Researcher: This site on a CoA-binding domain-containing protein from Euzebya mixes hydrophobic side chains with acidic residues and exposed backbone. A nanobody has to cover the greasy parts without leaving buried polar groups unpaired.

The target sequence is: MAVVGCSTSPMKAAHRIPLMLQQMGYDVRPVHPTATEILGVPAVPTLADLDIVPDLVVVFRPSAEAADVTRQAIWVGAAAVWLQLGITSMEAARLAADAGIDYVEDRCSGVDARSFGIDKRSVA

The starting nanobody is: EVQLVESGGGVVQPGGSLRLSCAASGFTFSTNLMYWYRQAAGIERELIASIGPEDGTRYVDSVKGRFTISRDNSENTMYLQMNSLRAEDTGLYYCAKPRPTGDIADIFDRDRNYWGQGTLVTVSS

The two are predicted to dock like this:
């Protein structure tokens, strides 16, 4: 998964939640405009700079930016977009629906991944 | 019901050309994100090209400049024009699209595509 707006600051949710997902075994790829490493892995300036196609894009950017990030996620071939807690966008939802991809807003991906006891092999 | 049906595979010499087709149904074709994947023997499927809304296209480096993804919305058909074919292009070619779910728990389970059956491309002298 790619994390857009991943923070270098350990005290922020945009750092703690991606760390939680990484510790659960997810391949977390940080996207940050200037940092070169976050969570002990390389960070890239944009989604297009990733050397892989992220299957999920998790967004820790303000709601006003969510549609543009969603557009970029679709362009790179992502199959799902997740806006973190407190982040919503009617336009991002429409873009994701039109592209035929999964869309979630206003939820914490770390809490939901843990709460559902998600097994990567068990979901049909 | 979503259906994806590939065609146009065959045997071709190095330097030759093929055009693959993917006939699609069961969804709004013109706006959906769609993919071409290929799979060589003993290797995982790899994404090679994608086409999205407003016909935005993306290619992996190994096919860039040789392959062209396109679609015809009046025929609900996606194409892959393959030029300057090489032996390493041999493989099974799949048309695919994301398979959205209504269940949040499923979003963490990856490789959720609708897949065609594949069409074989063989490049040999």
């Amino acid at each position: 998964m790619a994390v857009v707006g991943c923070s270098t600051s350990p005290m922020k949710a945009a750092h703690r939640i991606p760390l939680m997902l990484q510790q659960m075994g997810y391949d977390v790829r940080p996207v940050h405009p200037t940092a070169t490493e976050i969570l002990g892995v390389p960070a890239v300036p944009t989604l297009a700079d990733l050397d892989i196609v992220p299957d999920l894009v998790v967004v820790f950017r303000p709601s006003a930016e969510a549609a543009d990030v969603t557009r970029q996620a679709i362009w790179v071939g992502a199959a799902a977009v997740w806006l973190q807690l407190g982040i919503t966008s009617m336009e991002a939802a429409r873009l994701a629906a039109d592209a035929g991809i999964d869309y979630v807003e206003d939820r914490c991906s770390g809490v939901d991944a843990r709460s559902f006891g998600i097994d990567k092999r068990s979901v049909a | 019901e979503v259906q994806l049906v590939e065609s146009g595979g065959g045997v071709v010499q190095p330097g030759g050309s093929l055009r693959l087709s993917c006939a699609a149904s069961g969804f709004t074709f013109s706006t959906n994100l769609m993919y071409w994947y290929r799979q060589a023997a003993g290797i995982e499927r790899e994404l090679i090209a994608s086409i999205g809304p407003e016909d935005g296209t993306r290619y992996v480096d190994s096919v860039k400049g040789r392959f062209t993804i396109s679609r015809d919305n009046s025929e609900n058909t996606m194409y892959l024009q393959m030029n300057s074919l090489r032996a390493e292009d041999t493989g099974l070619y799949y048309c695919a699209k994301p398979r959205p779910t209504g269940d949040i728990a499923d979003i963490f389970d990856r490789d959720r595509n609708y897949w065609g059956q594949g069409t074989l491309v063989t490049v040999s002298s």

How do they meet?

Modeller: All the structures and outcomes here are model predictions, untested by experiment. The binder's CDR3 lies across target strand residues W82 and D102 and reaches the helix carrying F116. CDR1 sits by target D98 and A99, and CDR2 by target I74, W75 and V76. Each trial mutates the incumbent, the best design so far, and is compared with it.

Researcher: What comes of N32Q in CDR1 with D109S in CDR3?

Modeller: Predicted affinity is essentially unchanged, so the starting design remains the incumbent. The longer glutamine keeps the hydrogen bond to the backbone of target D98 but gives up packing against A99. Neither aspartate nor serine at binder position 109 has a lasting contact.

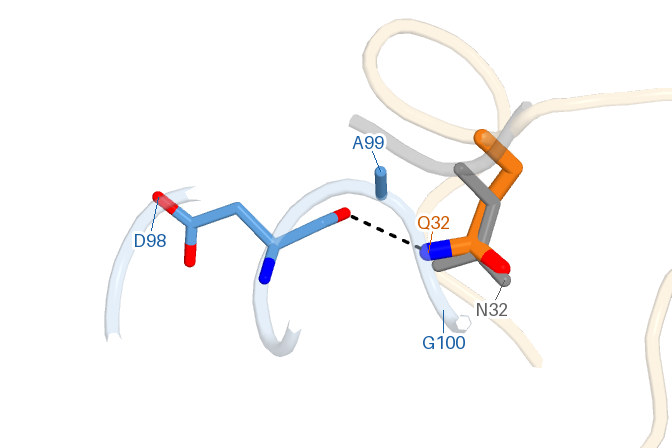
N32Q beside target D98, A99 and G100, with the old side chain gray, the new one orange and target residues blue. These views use one predicted model apiece and draw its polar contacts as dashes; a bond that most other predictions lack is treated as absent in the text.

Researcher: And T31W with D109F?

Modeller: Predicted affinity decreases. Binder T31 in CDR1 rests against target D98 and hydrogen-bonds to its backbone, whereas tryptophan only grazes D98 and A99. Binder F109 finds no steady partner. The lost bond is a plausible cause, though the trial does not separate the mutations.

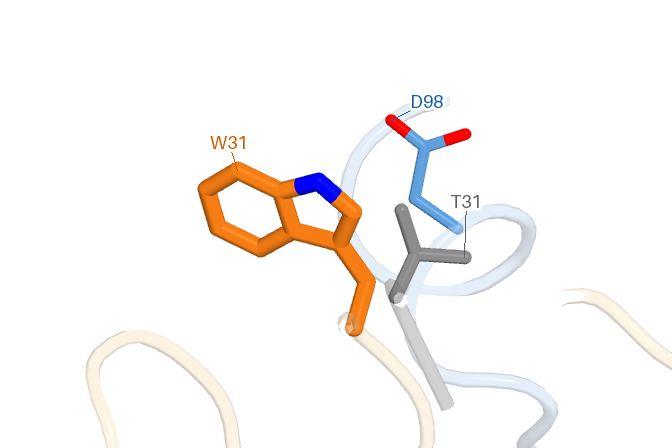
T31W beside target D98.

Researcher: What about P100A and D109N, both in CDR3?

Modeller: This variant is predicted to bind more weakly. Binder P100 lies against target G100, I101 and D102, and alanine no longer reaches G100. Binder N109 makes no stable contact. Proline's ring may supply both surface and loop stiffness, but either mutation could contribute.

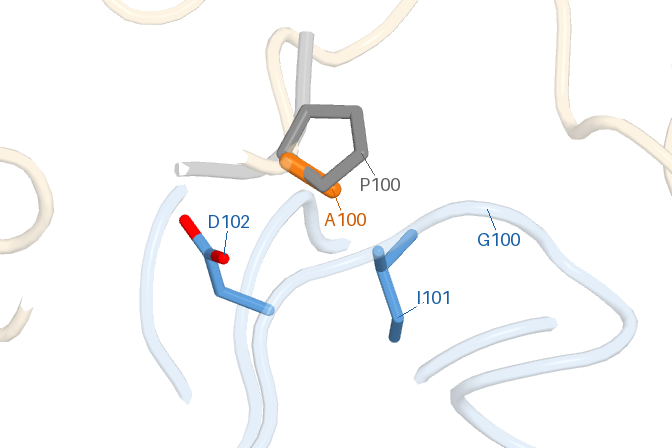
P100A with target G100, I101 and D102.

Researcher: Suppose D109N is paired with its neighbour F108L instead.

Modeller: Predicted affinity increases, and both mutations enter the incumbent. Binder F108 packs against target Y26, L56, W82, S109 and A113. Leucine keeps target W82 and A113, adds D112 and I118, and hydrogen-bonds through its backbone to Y26 and K120. Binder N109 now touches target I118, and its backbone bonds to K120. Nearby, binder I104 gains target V104, while binder I107 loses target L56. The smaller leucine may let the loop settle where its backbone can pair, although removing the aspartate's charge may also help.

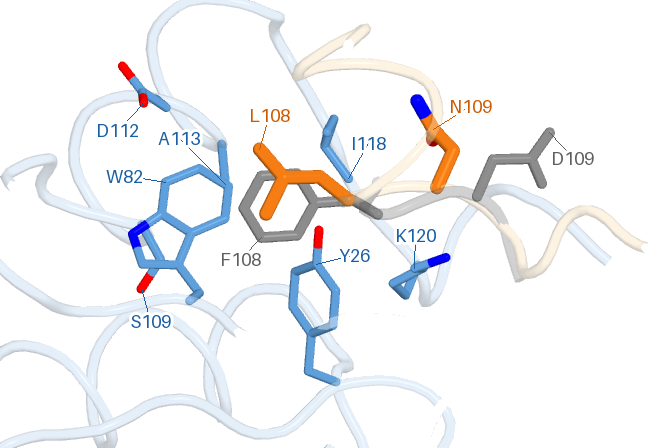
F108L and D109N among target Y26, W82, D112, A113, I118 and K120.

Researcher: What does L33A do by itself in CDR1?

Modeller: It is predicted to diminish binding sharply. Binder L33 fits against target G77 and I101. Alanine keeps the backbone bond to target A99 and packs there, but reaches neither of those partners. Other contacts shift: binder Y35 moves its hydrogen bond from target G77 to I74, and binder P98 and P100 lose target A79 and D102, respectively. In this design, leucine seems to brace the surrounding interface.

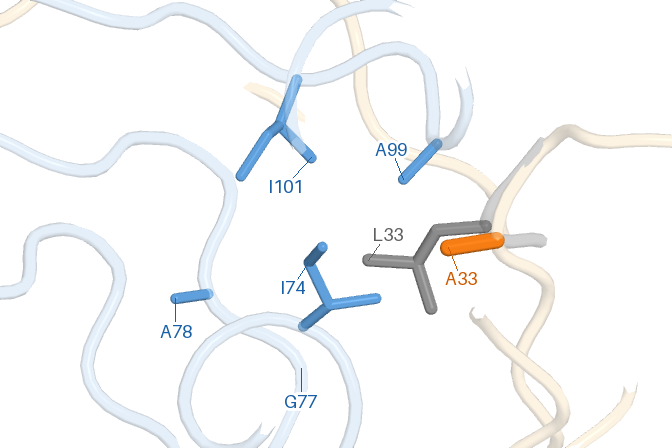
L33A with target I74, G77, A78, A99 and I101.

Researcher: How does T101E in CDR3 fare?

Modeller: Predicted affinity decreases greatly. Binder T101 bonds through its backbone to target D102, but the variant has no reliable modelled placement, so its contacts are unknown. Repulsion between the new glutamate and that aspartate is a reasonable guess.

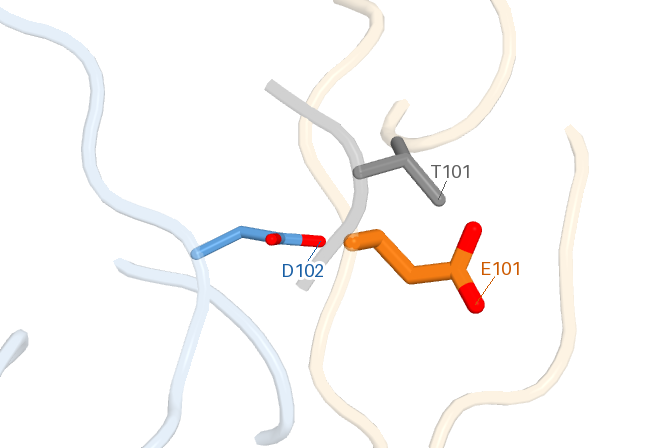
T101E beside target D102.

Researcher: What about N32Y together with the reversion L108F?

Modeller: The pair is predicted to bind much more weakly. Binder Y32 keeps target A99 and adds G100, and binder F108 packs broadly around target W82. However, the backbone bonds from binder positions 108 and 109 to target Y26 and K120 disappear. That fits the idea that leucine permits backbone pairing, though the tyrosine may share the blame.

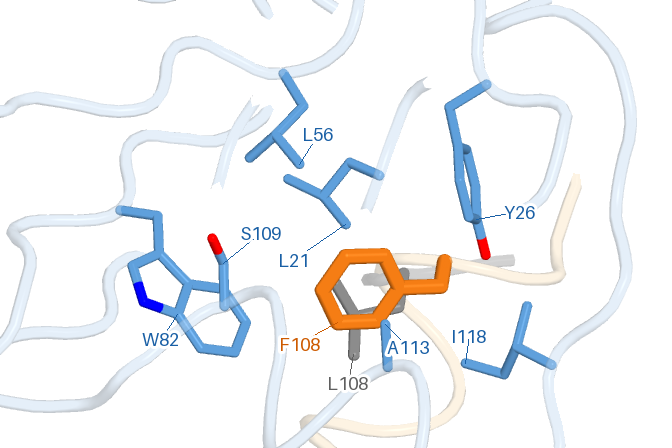
L108F among target Y26, L56, W82, S109, A113 and I118.

Researcher: And N32L combined with L33A?

Modeller: Predicted affinity decreases steeply. Binder position 32 goes from packing against target A99 to skimming A99 and G100. Binder position 33 loses its hold on target G77 and I101, along with its backbone bond to A99. A leucine next door apparently cannot replace the one removed.

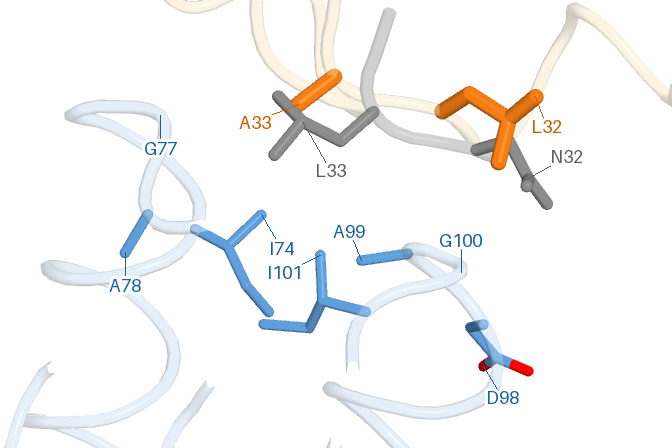
L33A and N32L near target I74, G77, A99, G100 and I101.

Researcher: What happens with P100Y and R110D in CDR3?

Modeller: They are predicted to diminish binding severely. In the incumbent, binder P100 nestles against target G100, I101 and D102, while binder R110 only brushes target K120. The variant cannot be placed with confidence. Tyrosine may be too bulky for the proline's spot, and the charge reversal may be unwelcome near acidic target residues.

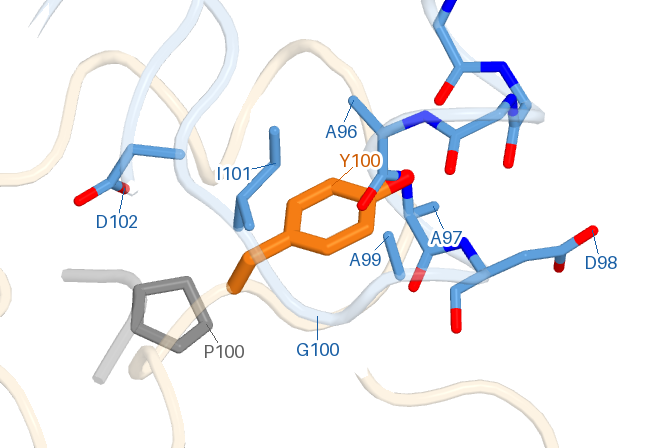
P100Y, laid onto the earlier design's pose, beside target A93 through D102.

Researcher: Moving to CDR2, what does R58Y do?

Modeller: The nanobody is predicted to bind far more weakly. Binder R58 hydrogen-bonds to the backbone of target A48 and lies along W75 and V76. With tyrosine, no dependable pose emerges. A rigid ring probably cannot copy the way arginine's flexible chain delivers a donor to the target backbone.

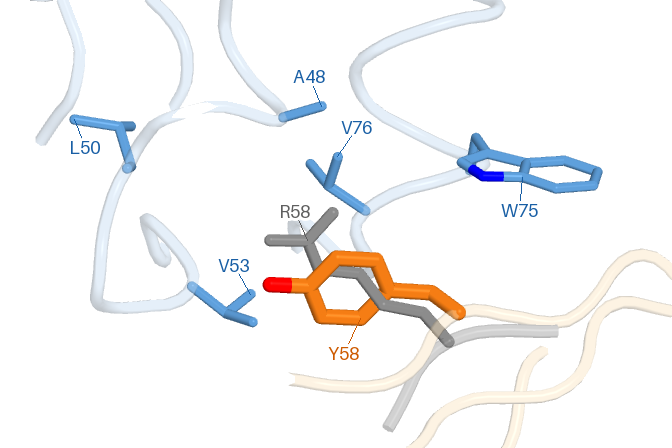
R58Y with target A48, L50, V53, W75 and V76.

Researcher: How about P100N with G102H?

Modeller: There is a large decrease in predicted affinity. The incumbent has binder P100 against target G100, I101 and D102, and the backbone of binder G102 bonded to target D102. The variant's pose is too uncertain to read. Proline and glycine have unusual backbone preferences, so replacing both may reshape CDR3.

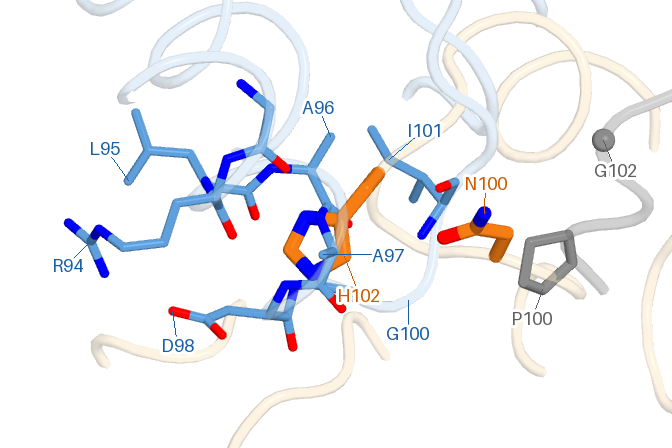
P100N and G102H, laid onto the earlier design's pose, beside target A93 through I101.

Researcher: What if L33A comes with G56F in CDR2?

Modeller: This design is predicted to bind more tightly, and both mutations join the incumbent. Binder G56 hardly reaches target W75, whereas phenylalanine covers A48, W75 and V76, a hydrophobic patch suited to an aromatic ring. Binder A33 keeps target G77 but loses I101 and the bond to A99, and binder R58 shifts its packing from target V76 to V53. Since L33A alone is strongly unfavourable on the same background, G56F appears to drive the gain. Whether alanine helps alongside it or is merely tolerated remains open.

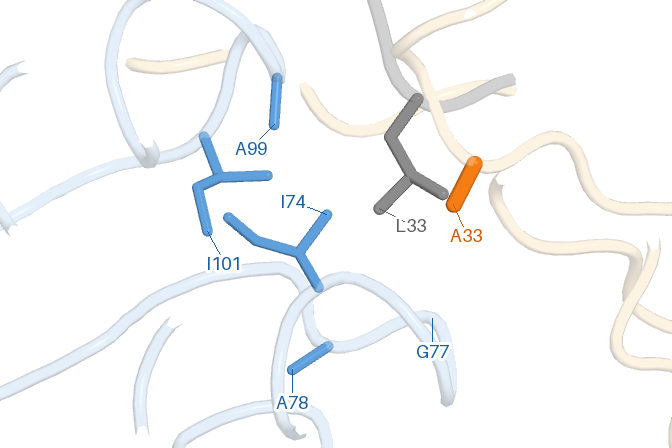
L33A near target I74, G77, A78, A99 and I101.

Researcher: On that background, what do P100Y and R110E give?

Modeller: Predicted affinity decreases drastically. The incumbent's P100 still sits against target G100, I101 and D102, and its R110 has only a glancing contact with target D55. The variant yields no trustworthy pose. Crowding by tyrosine and repulsion of glutamate are both possible, and this trial cannot distinguish them.

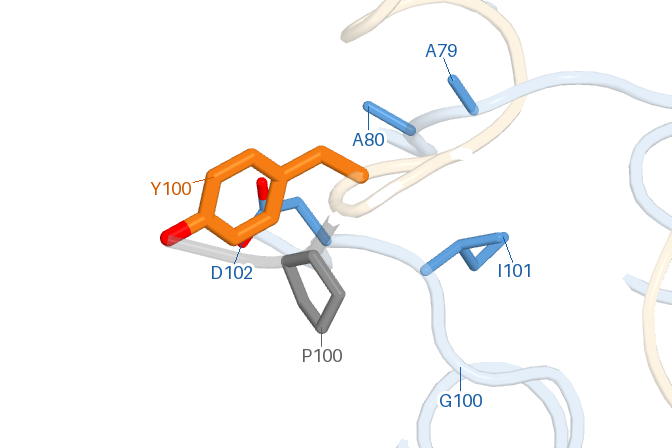
P100Y, laid onto the earlier design's pose, with target A79, A80, G100, I101 and D102.

Researcher: And N32V with G102R?

Modeller: These mutations are predicted to diminish binding. Binder position 32 is marginal to the interface before and after. Arginine at binder position 102 loses glycine's backbone bond to target D102 and scarcely meets that residue, despite their opposite charges. Binder P100 also loses target D102, though binder L108 gains target F116. Backbone fit may matter more here than charge.

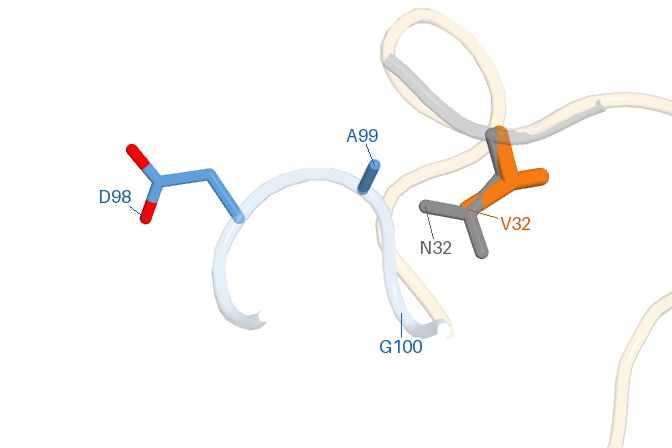
N32V beside target D98, A99 and G100.

Researcher: What does D55G do in the binder's CDR2?

Modeller: It is predicted to boost binding and is carried into the incumbent. Neither residue touches the target steadily, so direct contacts do not explain the result. Binder E54 gains packing against target W75, and binder S50 replaces binder R58 against target V53. Glycine may let the loop turn more comfortably, or shedding a negative charge may help near an acidic surface.

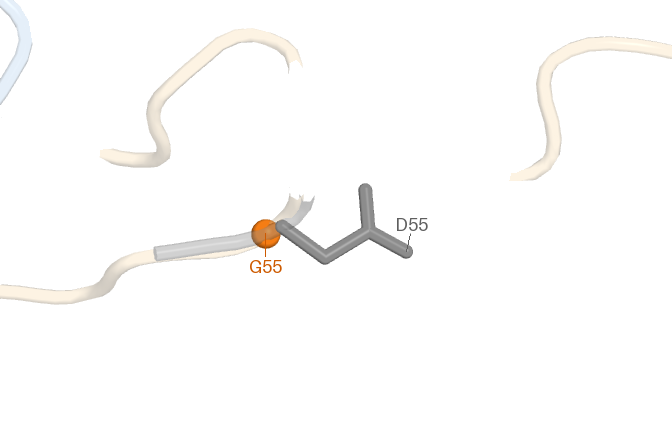
D55G, with no target residue close enough to be drawn.

Researcher: What about R58H?

Modeller: The variant is predicted to bind much more weakly. The incumbent's R58 hydrogen-bonds to the backbone of target A48 and L50 and leans on D51. Histidine keeps target L50 and D51 and adds packing against I52 and V53, but loses the bond to A48. As with tyrosine, a ring seems a poor substitute for arginine's reach and positive charge.

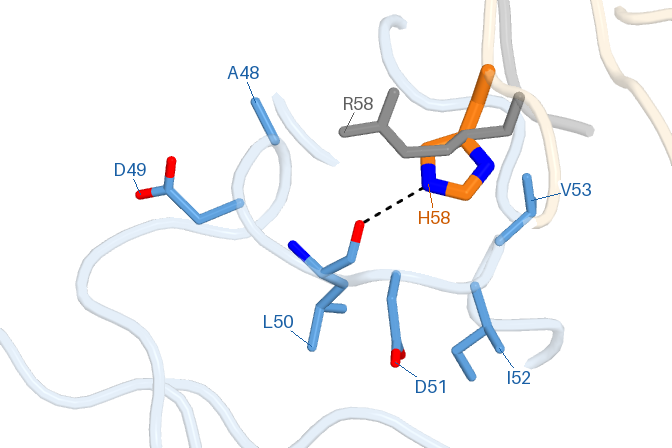
R58H beside target A48 through V53.

Researcher: Which design comes out best overall?

Modeller: The one carrying L33A, D55G, G56F, F108L and D109N. It is predicted to bind far more tightly than the start, with a confidently modelled interface.

Its sequence is: EVQLVESGGGVVQPGGSLRLSCAASGFTFSTNAMYWYRQAAGIERELIASIGPEGFTRYVDSVKGRFTISRDNSENTMYLQMNSLRAEDTGLYYCAKPRPTGDIADILNRDRNYWGQGTLVTVSS

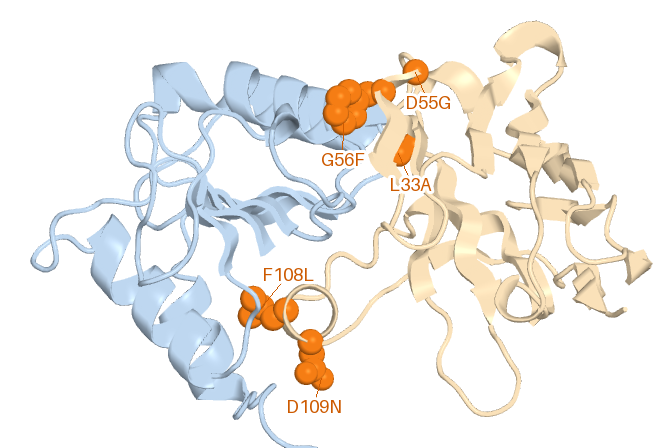
The whole final complex, with the target pale blue, the binder pale orange and side chains that differ from the start as orange spheres.

Researcher: So what does this target want from a binder?

Modeller: The predictions favor hydrophobic packing bordered by hydrogen bonds involving backbone. In the binder's CDR2, that means phenylalanine at 56 over target A48, W75 and V76, glycine just before it, and a long, positive arginine at 58 reaching the target backbone. Binder T31 and Y35 supply hydrogen bonds to the backbone of target D98 and G77, respectively.

In CDR3, they favor keeping binder P100, T101 and G102 along target D102, with aliphatic binder residues I104, I107 and L108 around target W82. Binder L108 and N109 are favored as a pair, their backbones bonding to target Y26 and K120.

They argue against an acid at binder position 101, tyrosine or histidine at 58, and shrinking L33 without F56. Replacing binder P100 or G102, putting tryptophan at 31 and making 110 acidic also look unfavourable, though that evidence comes only from paired mutations.